# Mutations at the interface of a minibinder and 5-hydroxyisourate hydrolase

The target was 5-hydroxyisourate hydrolase from Alphaproteobacteria.

Target sequence: MSGRLTTHVLDTSIGFPAEGIRIALYSMENSDKNFIKELTTNSDGRTDQNLLNSEEFFFGHFELNFHVGEYLKSNINNFPNLQGLLYDVIPIKFTIFSDRNYHIPLLLSPFGYSTYLGS

Starting binder sequence: GPLEPLVRERFYLRYRGREYLVFFNIYRKGEDEYKAGVMVFVDDPEEPPRIVEAKAVSISRERLEELLRIAADREALERLVKEIIDADERRRAQ

Here is the predicted structure of the unmutated complex.
Amino acid sequence: MSGRLTTHVLDTSIGFPAEGIRIALYSMENSDKNFIKELTTNSDGRTDQNLLNSEEFFFGHFELNFHVGEYLKSNINNFPNLQGLLYDVIPIKFTIFSDRNYHIPLLLSPFGYSTYLGS
Amino acid sequence: GPLEPLVRERFYLRYRGREYLVFFNIYRKGEDEYKAGVMVFVDDPEEPPRIVEAKAVSISRERLEELLRIAADREALERLVKEIIDADERRRAQ
């Protein structure tokens, strides 16, 4: 196949890419959760490798686990009314159902997140 | 250490028939240590969301002074963002 899977983590509370986020990818088959790959975001908030390159790409059910806790902990002093961390790991379940590029970013703050299918 | 905000701009820009959400930020990280970042998203109800640019870099004091002047002049800041959008469109057209 020619499709790939990529991601991007952006910190909307400070308007910067989020560096140092560990991202684990799993496939879900017959109720089994199968580890595929773990990457860490670079200074641009991207990963230096694709989560799935074209040779690894297949249709199915997947989960991305964004390990955001340590990153958010470093920023807790910027939010004096926060008495603890809301998020530690953000799981995003999704489906790959066509041979195209999938870009699934995480827009992250201490108070909320969003994700979507990008381009 | 803690980031001291010097510039925190967040605004919408309509350009070439699309709506974009723009973040433009400058922080002081320490003594004579500055970081500047820009994030530009397509945020248009008729199109899927898209990241146009997301970058943060350490900058010199001379570059800081230039960026502060740009940030204080919305027309200049919009011109900078439009150049970023145009460069992205050229990359996508390859």

All structures were computed, and each mutation's effect on binding was inferred from the modelled interface rather than measured.

## Contacts around target Y116 and F16

Round 1 introduced P49I in a binder loop, where the proline rested against target Y116. The variant was predicted to bind more weakly than the starting design, which remained the baseline. I49 still met Y116, binder N25 gained hydrogen bonds to the backbone of target I14 and G15, and binder A56 reached target P17. These contacts did not explain the loss, although proline's rigidity may have helped shape the loop.

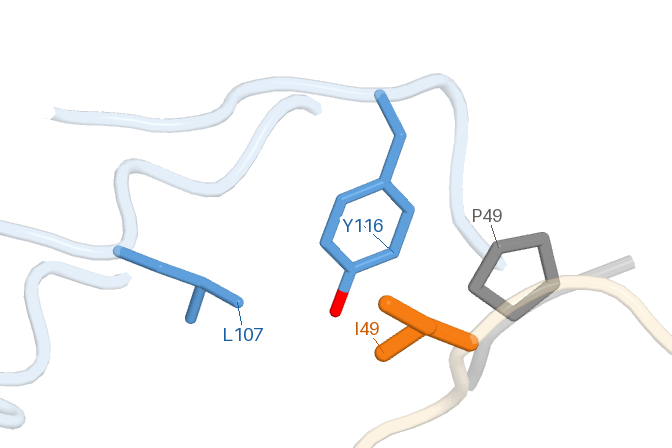
P49I near target L107 and Y116, with the old side chain in gray, the new one in orange and target residues in blue. These views use one predicted model apiece and draw its polar contacts as dashes; a bond that most other predictions lack is treated as absent in the text.

Round 2 combined Y27E in strand 2 with M39L in strand 3. Y27 had hydrogen-bonded to the backbone of target I14 and lain against I14 and F16, while M39 covered target L10, T12, G15 and F16. The pair underperformed in silico and was dropped. E27 retained only F16, and L39 exchanged T12 for P17. Replacing an aromatic ring with a charge beside nonpolar residues was a plausible cost, but the two effects could not be separated.

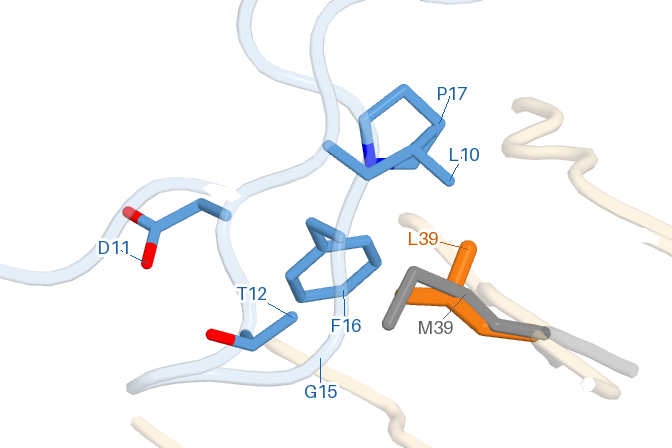
M39L with target L10, D11, T12, G15, F16 and P17.

In round 3, M39N altered that same broadly contacting methionine alone. The result was a far poorer predicted binder, for which no reliable complex emerged. A short, polar amide was probably ill suited to the greasy surface between target L10 and F16.

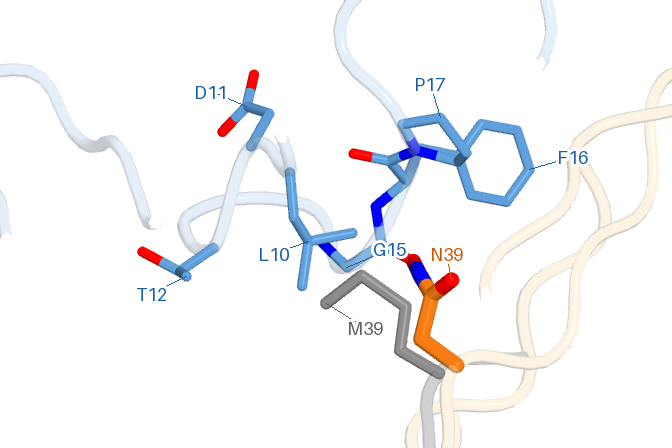
M39N with target L10, D11, T12, G15, F16 and P17.

Round 4 paired V7A, at a strand 1 position without consistent target contact, with F23Y in strand 2, where the ring lay over target G15. This variant was predicted to bind more tightly and became the baseline, carrying both mutations forward. Y23 reached target T12 as well as G15, binder N25 hydrogen-bonded to the backbone of target I14, and A7 stayed clear of the interface. Tyrosine's longer reach may have helped, though neither mutation was tested alone.

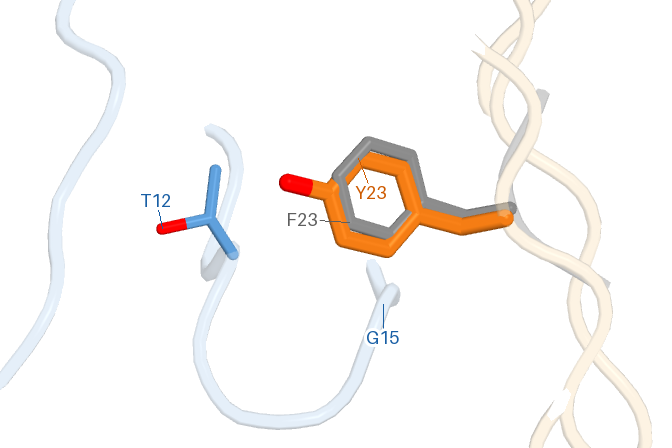
F23Y with target T12 and G15.

## The binder's sheet opposite target L10 and F16

Round 5 brought together K35R and I51T. K35, in strand 3, leaned on target F16, and I51, in strand 4, sat against target H8, L10 and P105. Predicted binding was weaker than for the baseline. R35 preserved the F16 contact, whereas T51 gave up the isoleucine's packing and formed a hydrogen bond to target Y116. That bond may have been poor compensation, although arginine could also have contributed.

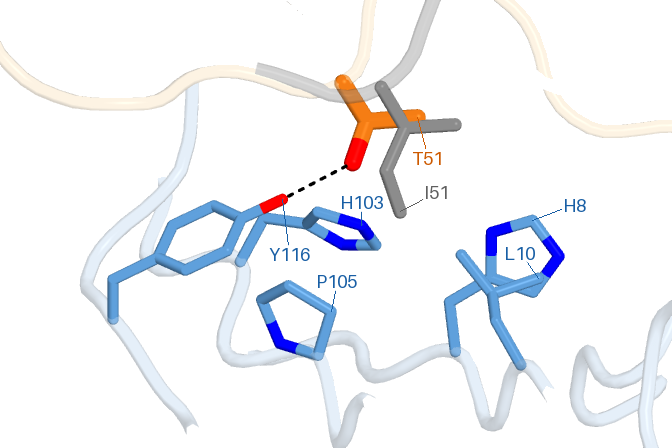
I51T with target H8, L10, H103, P105 and Y116.

Round 6 tested A54I in strand 4, where the alanine methyl group met target L10. It underperformed in silico by a wide margin. I54 touched target H8 in addition to L10, so wider contact did not mean a better fit. The branched side chain was probably too bulky for a place where the two proteins approached closely.

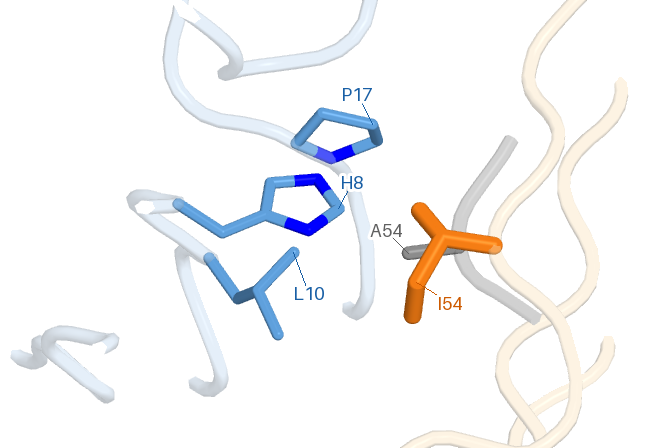
A54I with target H8, L10 and P17.

In round 7, A54D and A56V changed the strand 4 alanines facing target L10 and F16, respectively. The double mutant was predicted to bind far more weakly, and its position on the target was uncertain. A carboxylate beside leucine, extra bulk beside phenylalanine, or both could have prevented close approach.

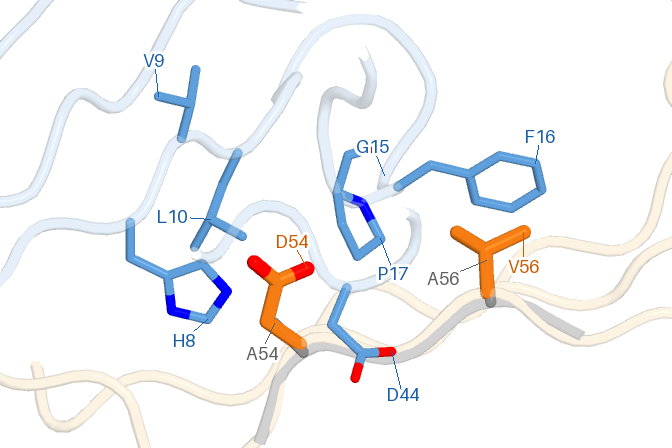
A54D and A56V, with the variant superimposed on the earlier design's pose, near target H8, L10, F16, P17 and D44.

Round 8 used K35F to replace the lysine lying along target F16. This gave a poorer predicted binder, and the lysine stayed. F35 still contacted F16, binder N25 gained a hydrogen bond to the backbone of target G15, and binder M39 lost target T12. The contacts offered no clear cause, but pairing two aromatic rings brought no predicted advantage.

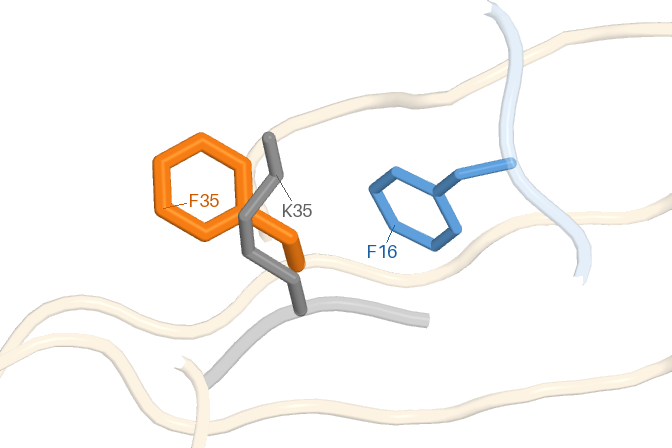
K35F beside target F16.

Round 9 combined Y27N with V38D. The tyrosine had engaged target I14 and F16, whereas V38, in strand 3, only grazed target G15. The variant underperformed the baseline in silico. N27 lost I14 and merely brushed F16, and D38 made no lasting contact. Binder N25 picked up target F16 and a hydrogen bond to the G15 backbone. As in round 2, the missing tyrosine was a likely cost, though the aspartate might also have disturbed the sheet.

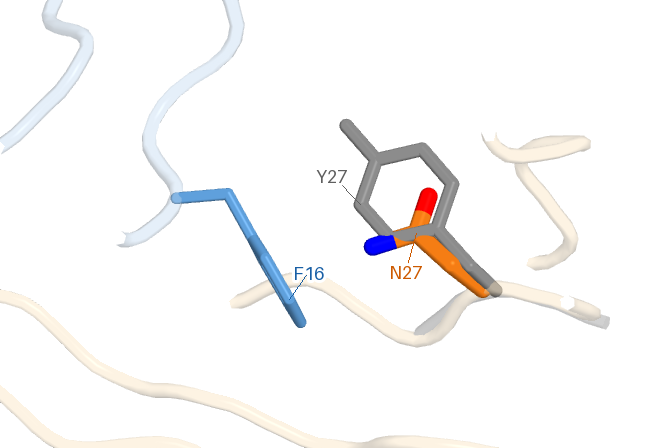
Y27N beside target F16, with the old binder superimposed on the new pose.

Round 10 introduced G37Q in strand 3 and R50Y in strand 4. The glycine had lightly touched target G15 and F16, and the arginine had skimmed target Y116 and S119. Much weaker binding was predicted, with no dependable docking arrangement. Glutamine may have lacked room where glycine had let the sheet lie close to the target, but R50Y could not be excluded as a cause.

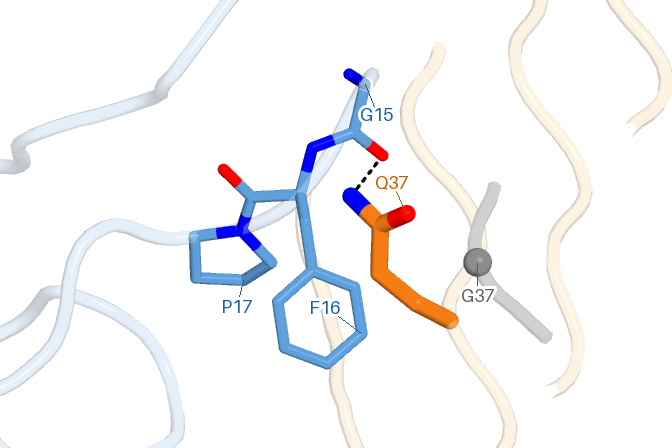
G37Q with target G15, F16 and P17.

## The N-terminal loop and strand 3

Round 11 paired L3I with F41H. The backbone of L3, in the binder's N-terminal loop, had hydrogen-bonded to target N78, and F41, in strand 3, had nestled against target L10 and L107. The variant was a much poorer predicted binder. I3 contacted target I14 instead of N78, H41 only skirted target L10, L107 and Y116, and binder M39 lost target T12. The more polar ring probably suited the leucines less well, and the changed loop contact may have added to the loss.

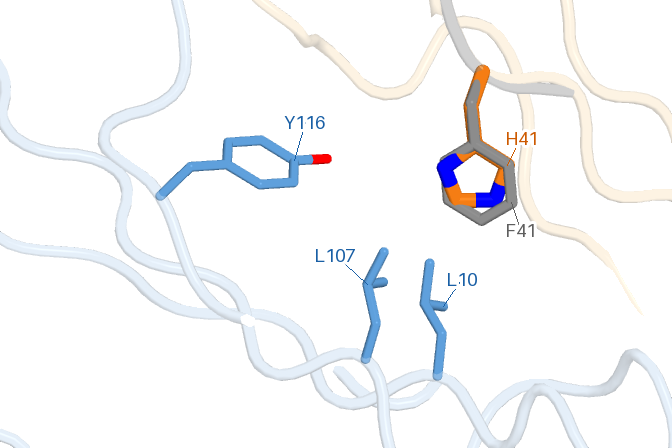
F41H with target L10, L107 and Y116.

In round 12, L3K accompanied K35M, changing the residues that met target N78 and F16, respectively. The combination strongly underperformed in silico. K3 lost N78 and only grazed target I14, M35 kept F16, and binder Y27 lost its hydrogen bond to the I14 backbone. Both L3 variants thus lacked the N78 bond and fared badly, suggesting that loop placement mattered, although each carried a second mutation.

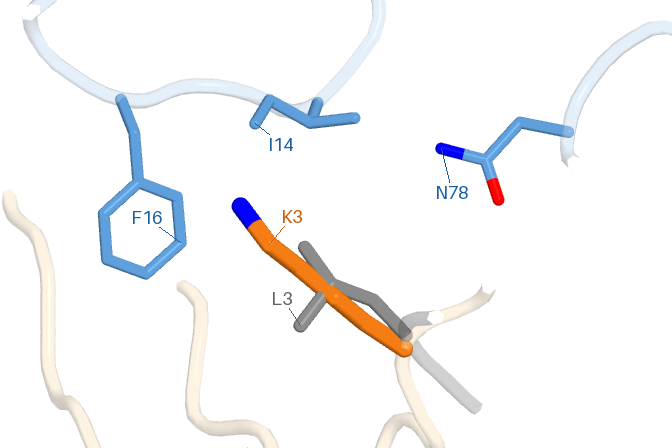
L3K with target I14, F16 and N78.

Round 13 examined F41V alone, replacing the ring that spanned target L10 and L107. Valine was predicted to bind more weakly, so F41 was retained. V41 lost L107 and made only glancing contact with target L10 and Y116. Nonpolar character alone seemed insufficient, with a large side chain needed to reach both leucines.

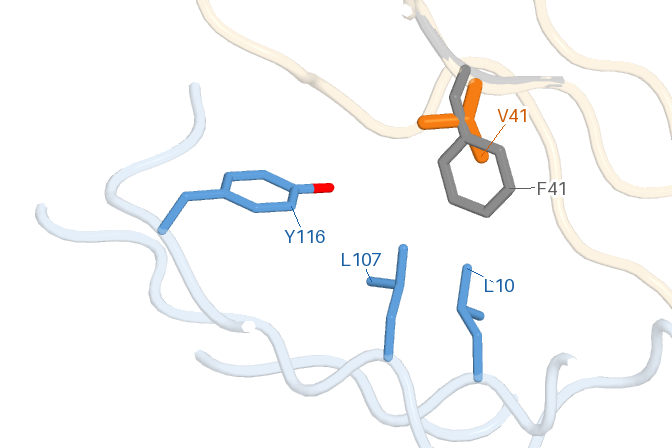
F41V with target L10, L107 and Y116.

## Strand 4 and the L10–F16 surface of the target

Round 14 combined R50P, at the arginine bordering target Y116 and S119, with A56G, at the alanine against target F16. The pair was predicted to bind far more weakly. P50 brushed only S119, while G56 lost F16 and formed backbone hydrogen bonds to target S43 and D44. Binder N25 and P49 also gained hydrogen bonds and M39 reached target P17, but binder Y23 and M39 both lost target T12. Proline and glycine tend to destabilize strands, so either could have offset the added bonds.

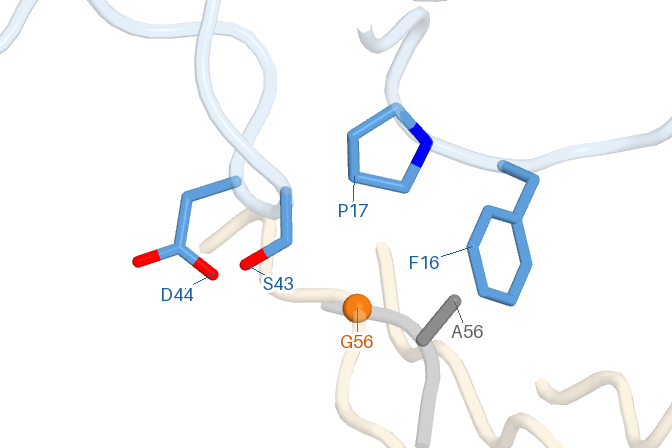
A56G with target F16, P17, S43 and D44.

Round 15 made A54E on its own, at the methyl group facing target L10. It was a far poorer predicted binder and yielded no credible bound structure. Together with the isoleucine and aspartate variants, this suggested that the site accommodated little beyond alanine, whether charged or nonpolar.

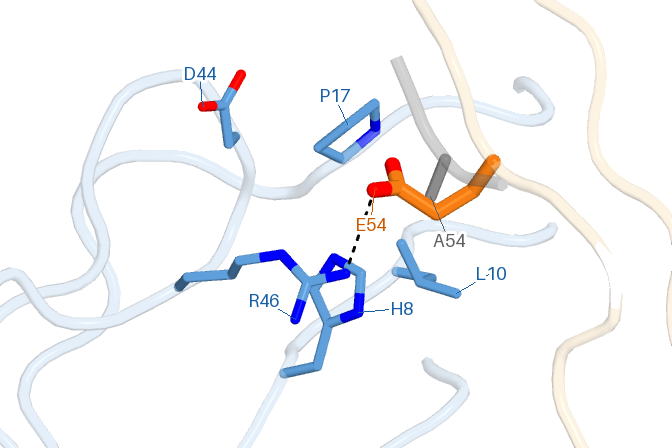
A54E with target H8, L10, P17, D44 and R46.

In round 16, A56D replaced the alanine adjoining target F16. This variant also fell far short of the baseline in silico, and the complex could not be modelled with confidence. Burying a carboxylate against an aromatic ring would have been costly. The valine and glycine variants, though confounded by partner mutations, were consistent with a preference for one methyl group here.

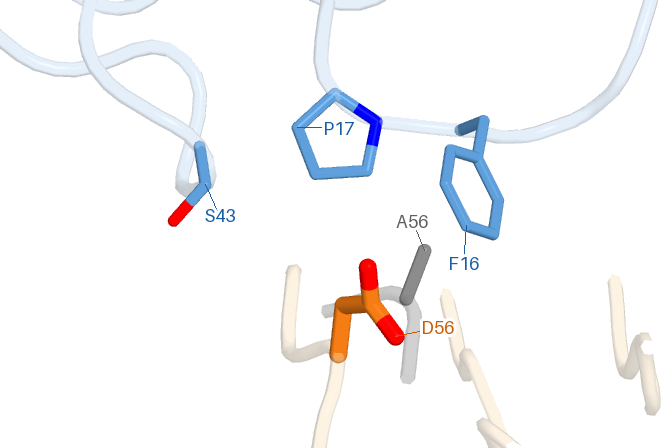
A56D with target F16, P17 and S43.

Round 17 paired V38A, at the valine just reaching target G15, with F41H, at the ring against target L10 and L107. Weaker binding was predicted. A38 had no persistent contact, and H41 held L107 but lost L10. Every replacement of F41 had loosened the L10 contact, supporting a need for a large hydrophobic ring. The loss was smaller than in round 11, hinting that the partner mutation also mattered.

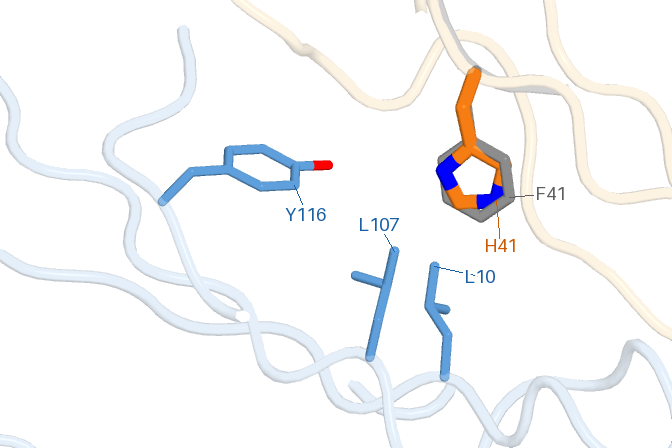
F41H with target L10, L107 and Y116.

## Contacts with target G15 and H8

Round 18 introduced N25T in strand 2, where the asparagine hydrogen-bonded to the backbone of target I14. The variant outperformed the baseline in silico and replaced it. T25 hydrogen-bonded to the backbone of target G15 and also fitted against that residue. Binder A56 gained a backbone hydrogen bond to target D44, while binder M39 lost target T12. Asparagine had bonded to G15 in several poorer variants, so the benefit more likely came from threonine's compact packing and its preference for strands.

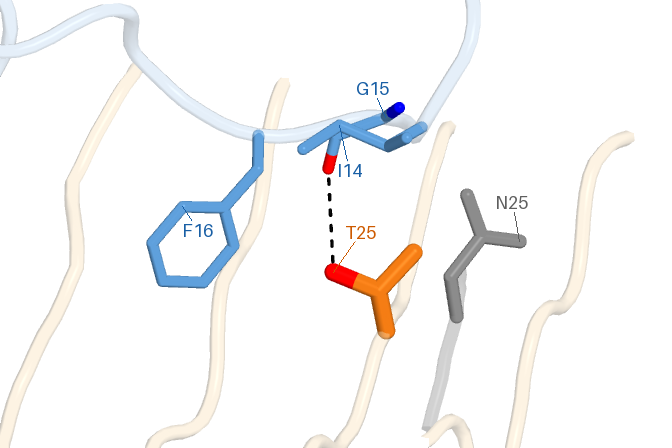
N25T with target I14, G15 and F16.

Round 19 combined E47V, at a loop position with no regular target contact, and I51E, at the isoleucine against target H8, L10 and P105. The variant was predicted to bind more weakly than the new baseline and was discarded. V47 remained out of contact, while E51 formed a hydrogen bond to target H8 and a salt bridge with target R46. As in round 5, polar bonds apparently failed to replace nonpolar packing, though I51 was never changed alone.

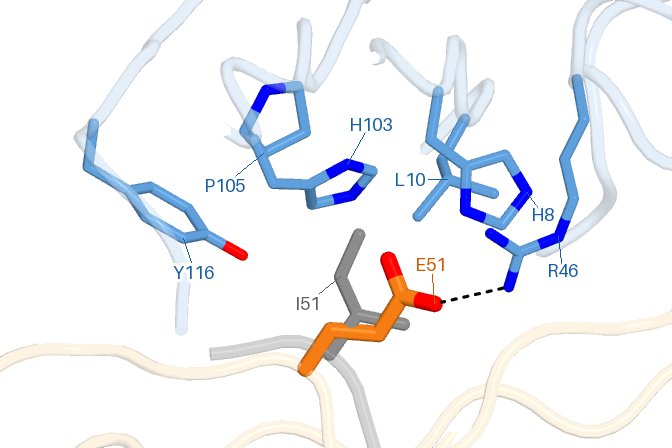
I51E with target H8, L10, R46, H103, P105 and Y116.

## The resulting interface

The best design was that of round 18, carrying V7A, F23Y and N25T. It had a confidently modelled interface and was predicted to bind far more tightly than the starting design.

Final binder sequence: GPLEPLARERFYLRYRGREYLVYFTIYRKGEDEYKAGVMVFVDDPEEPPRIVEAKAVSISRERLEELLRIAADREALERLVKEIIDADERRRAQ

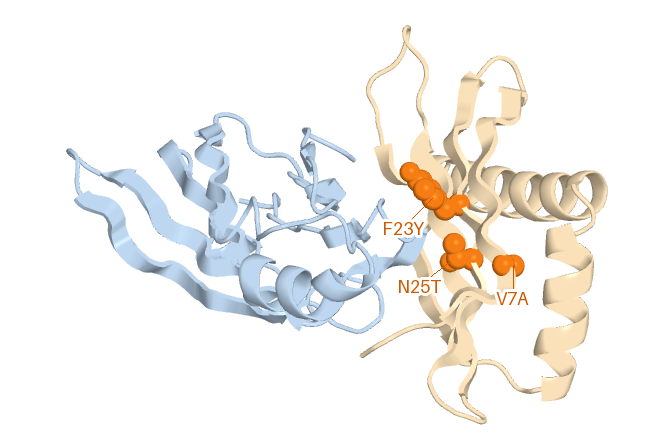
The whole final complex, with the target in pale blue, the binder in pale orange and side chains that differ from the start as orange spheres.

The predictions favored a closely fitting sheet over the target's nonpolar surface. Binder M39 supplied a long hydrophobic side chain across target L10, G15 and F16, F41 a large ring against target L10 and L107, and I51 a branched hydrocarbon against target H8, L10 and P105. Binder positions 54 and 56 did best as alanines, which met target L10 and F16–P17 and left their own backbones near enough to hydrogen-bond to target R46 and D44.

Along target T12–F16, the favored binder residues combined packing with hydroxyl groups: Y23 over T12 and G15, T25 bonded to the G15 backbone, and Y27 bonded to the I14 backbone while covering I14 and F16. At the margins, binder K35 lay against target F16, P49 met target Y116, and R92 hydrogen-bonded to target S119. Binder L3 and G37 appeared best left unchanged, on evidence from double mutants only.

The predictions disfavored bulk or charge at the two alanines, a short polar residue at binder position 39, a smaller side chain at 41, and the exchange of hydrophobic packing for extra hydrogen bonds or a salt bridge.